Designing a minibinder against a response regulator transcription factor

The target, a response regulator transcription factor from Gammaproteobacteria, has this sequence: MYQILIADDHPLFRTALRGALAELKEPCNISECETFDQVQENLRSGDTDLLLLDLKMPGNNGLMGLMRIRSEHPQLAVAVVSASEDQSVIGSIRSMGALGFIPKASSPVEIRAAVEHIFSGGISFPEFSHTKSDLAEKLRQLTPQQLRVLQFIAEGALNKQIAYALNIKETTVKSHISDIFRKLNINNRTQAALIVQELAIPD

The starting design is a 72-residue minibinder: SLSPKERIRKAFNKVRREFLEMFELLRGRKGGKKNLELYLEVMRKMFSPYLSDEEIRSKMEELEKMVEEFKD

The site on the target includes a helical stretch carrying Pro11, Leu12, Phe13, Thr15 and Ala16, preceded by Asp9 and His10 in a loop. Ala83, Glu85 and the loop from Lys104 to Ser107, which leads into Pro108, complete it. The binder meets this surface with two helices and the loop between them. Each variant is compared with the parent sequence, meaning the best design up to that point. All structures and effects here are predictions from a structural model, unverified by measurement.

1. The thing to know about M22F is that it is predicted to weaken the interaction with the target. Met22, in the binder's first helix, rests against target Lys104. Phenylalanine keeps that contact and adds Phe13, but the binder's Glu18 loses target Pro11 and its Leu25 loses Ala83. Although binder Val42 gains Ala16, the rigid ring seems to unsettle its neighbors.

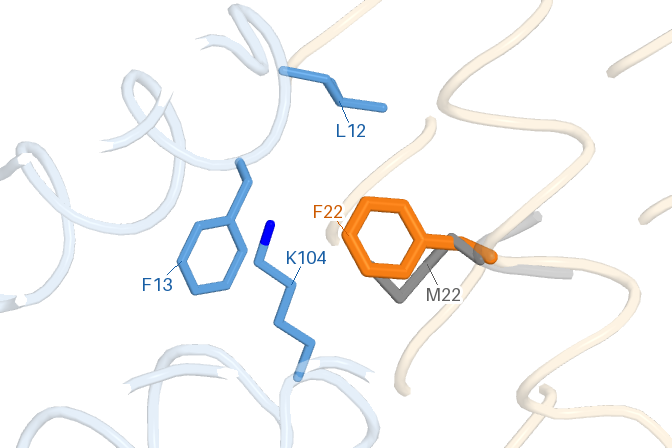
M22F beside target Leu12, Phe13 and Lys104, with the old side chain gray, the new one orange and target residues blue. Throughout, dashed lines are the polar contacts of just the one model drawn; the text follows the consensus of the predictions, so the two can differ.

2. As a result of R29Y, predicted affinity falls sharply. Arg29, in the binder's loop, forms a salt bridge with target Glu85 and lies against Ala105. With tyrosine, the model cannot place the binder reliably. A neutral ring cannot replace the charge pairing, which is the likely cause.

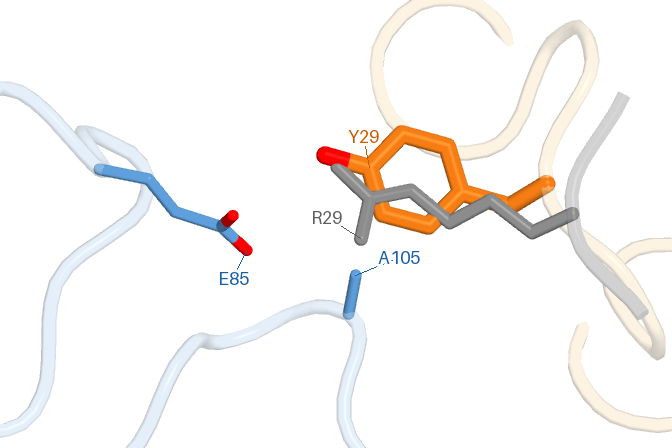
R29Y with target Glu85 and Ala105.

3. With L25G in place, modelled binding is much weaker than for the parent sequence. Leu25, in the first helix, touches target Ala83, Lys104 and Ala105, whereas glycine makes no lasting contact. Small gains and losses elsewhere do not compensate. Removing the side chain probably leaves a gap, and glycine may also loosen the helix.

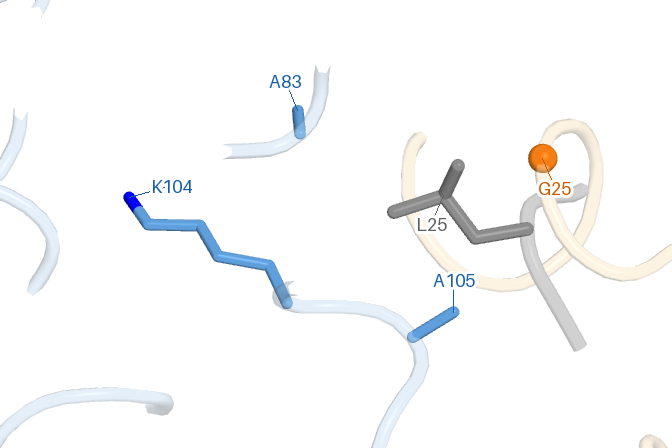
L25G with target Ala83, Lys104 and Ala105.

4. For the E18D variant, binding probably deteriorates a great deal. Glu18, in the first helix, lies along target His10, Pro11 and Leu12 and hydrogen-bonds to the backbone of Leu12 and Phe13. These residues begin a helix, where exposed backbone NH groups welcome a carboxylate. Aspartate keeps the charge but gives no dependable binding pose, suggesting that it is one methylene too short.

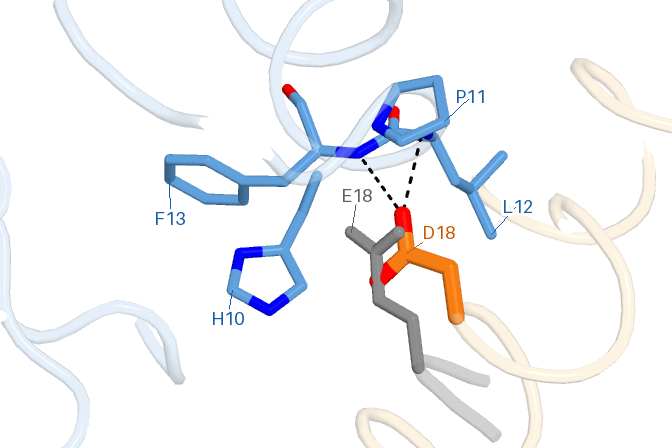
E18D with target His10, Pro11, Leu12 and Phe13.

5. The main point about N35V is that it greatly weakens the predicted interaction. Asn35, in the binder's second helix, hydrogen-bonds to the backbone of target Ala105 and Ser106. The valine side chain cannot form such bonds, which may be why the binder's position becomes uncertain.

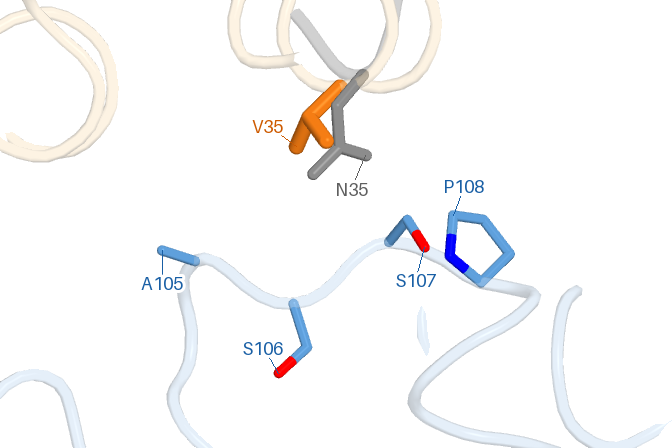
N35V with target Ala105, Ser106, Ser107 and Pro108.

6. E18F causes a steep drop in computed affinity. The ring has no way to reproduce glutamate's hydrogen bonds to target Leu12 and Phe13, and no trustworthy pose emerges. Together with E18D, this suggests that the position needs both a hydrogen-bond acceptor and the length to deliver it.

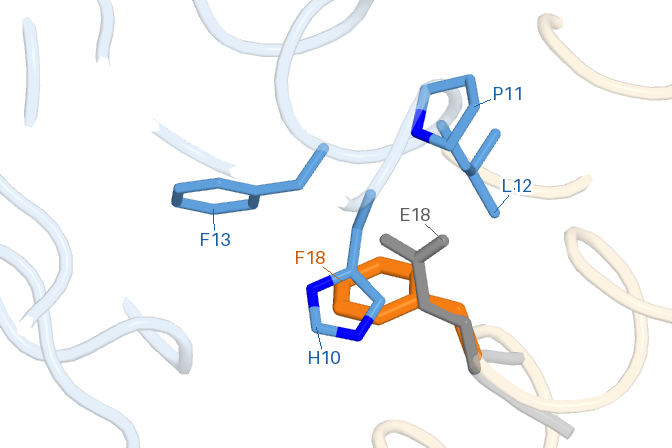
E18F with target His10, Pro11, Leu12 and Phe13.

7. With L26A in place, binding is expected to be far weaker than for the parent sequence. Leu26, in the first helix, touches only target Ala105, yet trimming it to alanine leaves the model unsure how the proteins meet. Leucine may seal this nonpolar contact or support the binder's own fold.

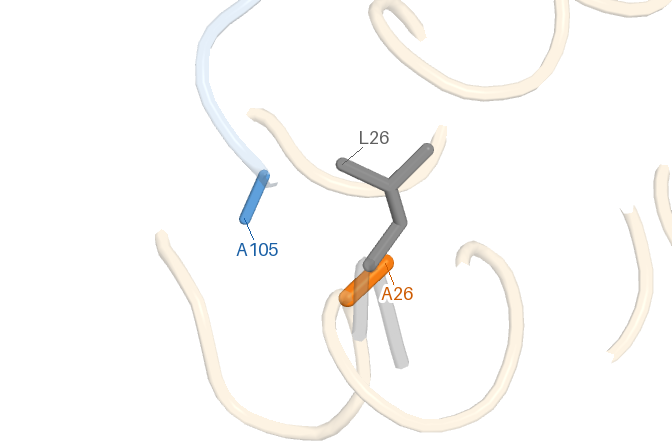
L26A with target Ala105.

8. For the Y39N variant, predicted binding deteriorates severely. Tyr39 reaches from the second helix to target Leu12, Phe13 and Ala16, a hydrophobic patch well suited to an aromatic ring. Asparagine yields no reliable pose, presumably because it is too small and polar to cover that surface.

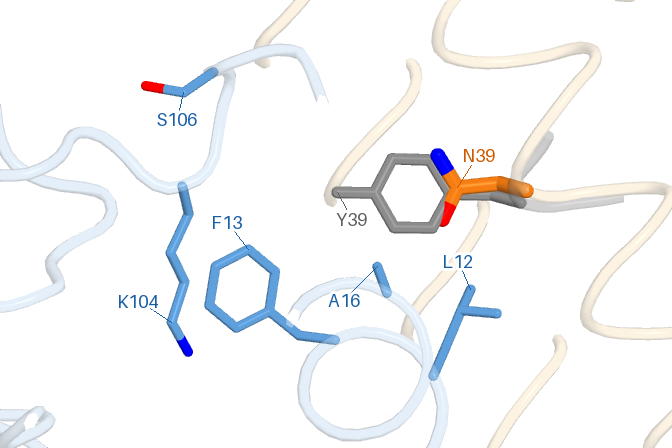
Y39N with target Leu12, Phe13, Ala16, Lys104 and Ser106.

9. What matters about L40F is that it is predicted to strengthen the interaction. Position 40 is in the second helix, and neither leucine nor phenylalanine there stays in touch with the target. The contacts therefore do not explain the gain, though better packing within the binder is one possibility. L40F is carried forward into the parent sequence.

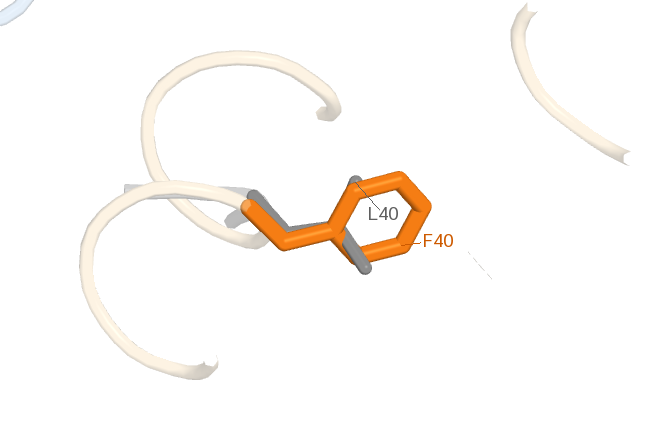
L40F, with no target residue near enough to be drawn.

10. As a result of M22F, now made alongside Phe40, predicted affinity decreases steeply. In this parent sequence, Met22 only grazes target Phe13 and Lys104. Phenylalanine presses on Leu12 and Phe13, while contact with Leu12 is gained by binder Met46 and lost by binder Val15. Again, closer contact at position 22 appears to come at the expense of the surrounding fit.

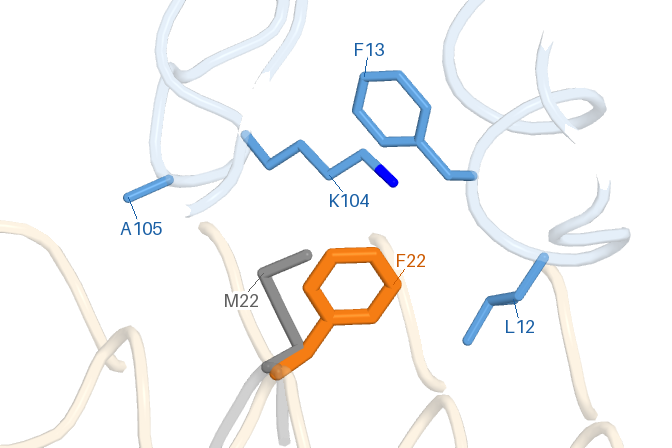
M22F with target Leu12, Phe13, Lys104 and Ala105.

11. With K34E in place, modelled binding is about the same as for the parent sequence. Neither residue at this second-helix position makes sustained contact with the target, which probably explains why reversing the charge matters so little. The substitution is not kept.

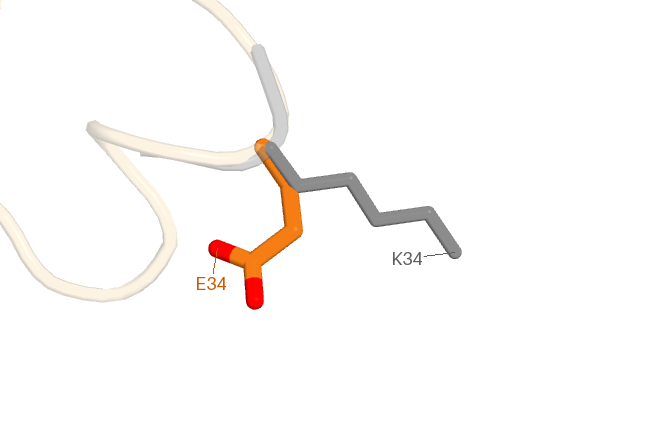
K34E, with no target residue within drawing range.

12. For the M22Q variant, binding probably becomes much poorer. Glutamine brushes target Phe13 and Lys104 just as methionine does, and binder Tyr39 even gains a hydrogen bond to the Lys104 backbone, so the contacts do not account for the loss. With both a ring and an amide faring worse, this space may prefer a flexible, nonpolar chain.

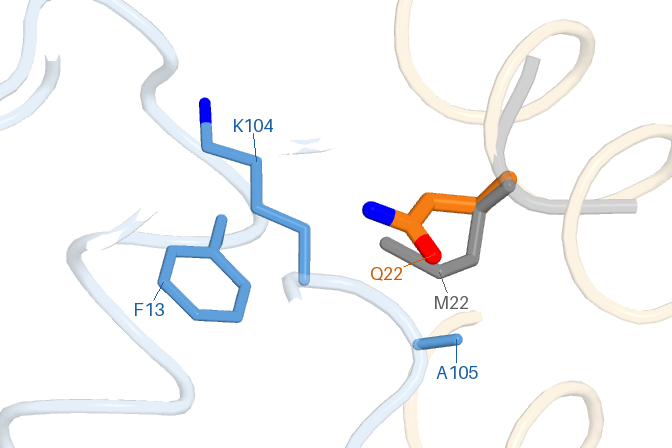
M22Q with target Phe13, Lys104 and Ala105.

13. The thing to note about R29F is that it drastically weakens the predicted interaction. Like tyrosine, phenylalanine removes the salt bridge to target Glu85 and leaves the binder without a convincing pose. Both results point to a need for arginine's charge and reach, which aromatic bulk does not supply.

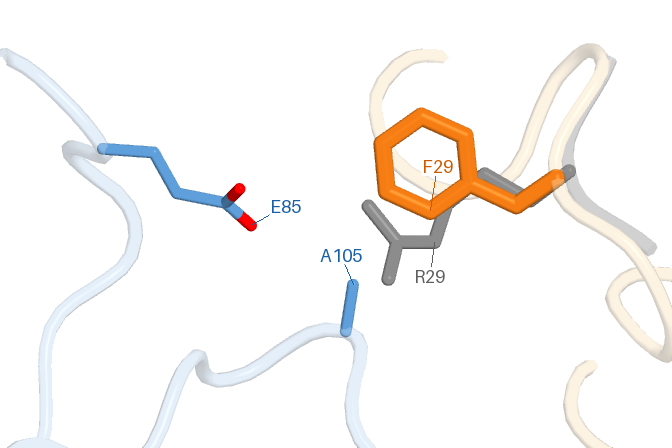
R29F, superimposed on the pose of the parent sequence, with target Glu85 and Ala105.

14. N35H brings a large decrease in computed affinity. Asparagine's hydrogen bonds to the backbone of target Ala105 and Ser106 give way to glancing contacts from Ala105 through Pro108, and binder Leu38 loses its hold on Pro108. Histidine is polar, yet it fares badly as valine does, so the size and geometry of the amide seem to matter.

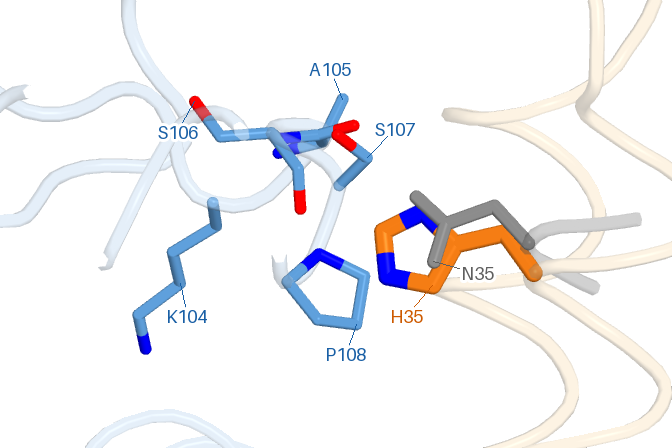
N35H with the target segment from Lys104 to Pro108.

15. With L38W in place, predicted binding is stronger than for the parent sequence. Leu38, in the second helix, touches only target Pro108. Tryptophan keeps that contact and extends to Ala16, Ala20 and Ile111, probably covering nonpolar surface that leucine cannot reach. Elsewhere on the binder, Tyr39 gains a hydrogen bond to the target's Lys104 backbone, Val42 meets Ala16, and Met46 meets Leu12. L38W is kept.

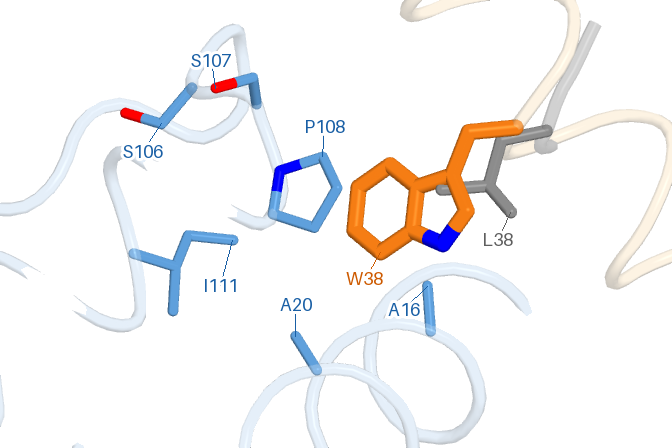
L38W with target Ala16, Ala20, Ser106, Ser107, Pro108 and Ile111.

The best design overall is L40F+L38W, which has a confidently modelled interface and is predicted to bind far better than the starting design. Its sequence is: SLSPKERIRKAFNKVRREFLEMFELLRGRKGGKKNLEWYFEVMRKMFSPYLSDEEIRSKMEELEKMVEEFKD

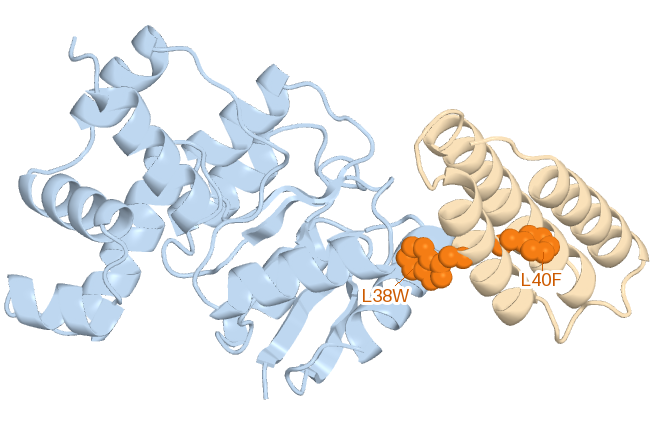
The final complex, with the target pale blue, the binder pale orange and the side chains that differ from the start shown as orange spheres.

The predictions favor a binder that combines precise polar anchors with broad nonpolar coverage. The anchors are Glu18, long enough to reach the backbone of target Leu12 and Phe13; Arg29, a positive partner for target Glu85; and Asn35, a compact amide for the backbone of target Ala105 and Ser106.

For coverage, they favor large aromatics on the second helix: Tyr39 over target Leu12, Phe13 and Ala16, and Trp38 across target Ala16, Ala20, Pro108 and Ile111. On the first helix, Leu25 and Leu26 supply aliphatic bulk against target Ala105, and position 22 does best as methionine despite its light contact. Binder Val15, Phe19, Val42 and Met46 also surround target Leu12, though their preferences are untested. Away from the interface, Phe40 is favored over leucine, and position 34 accepts either charge.

The changes to avoid, on these predictions, are shortening or replacing the polar anchors, shrinking Leu25, Leu26 or Tyr39, and putting a ring or an amide at position 22. Added bulk is not favored everywhere, and at the interface it appears to pay off where there is uncovered nonpolar surface within reach, as at position 38.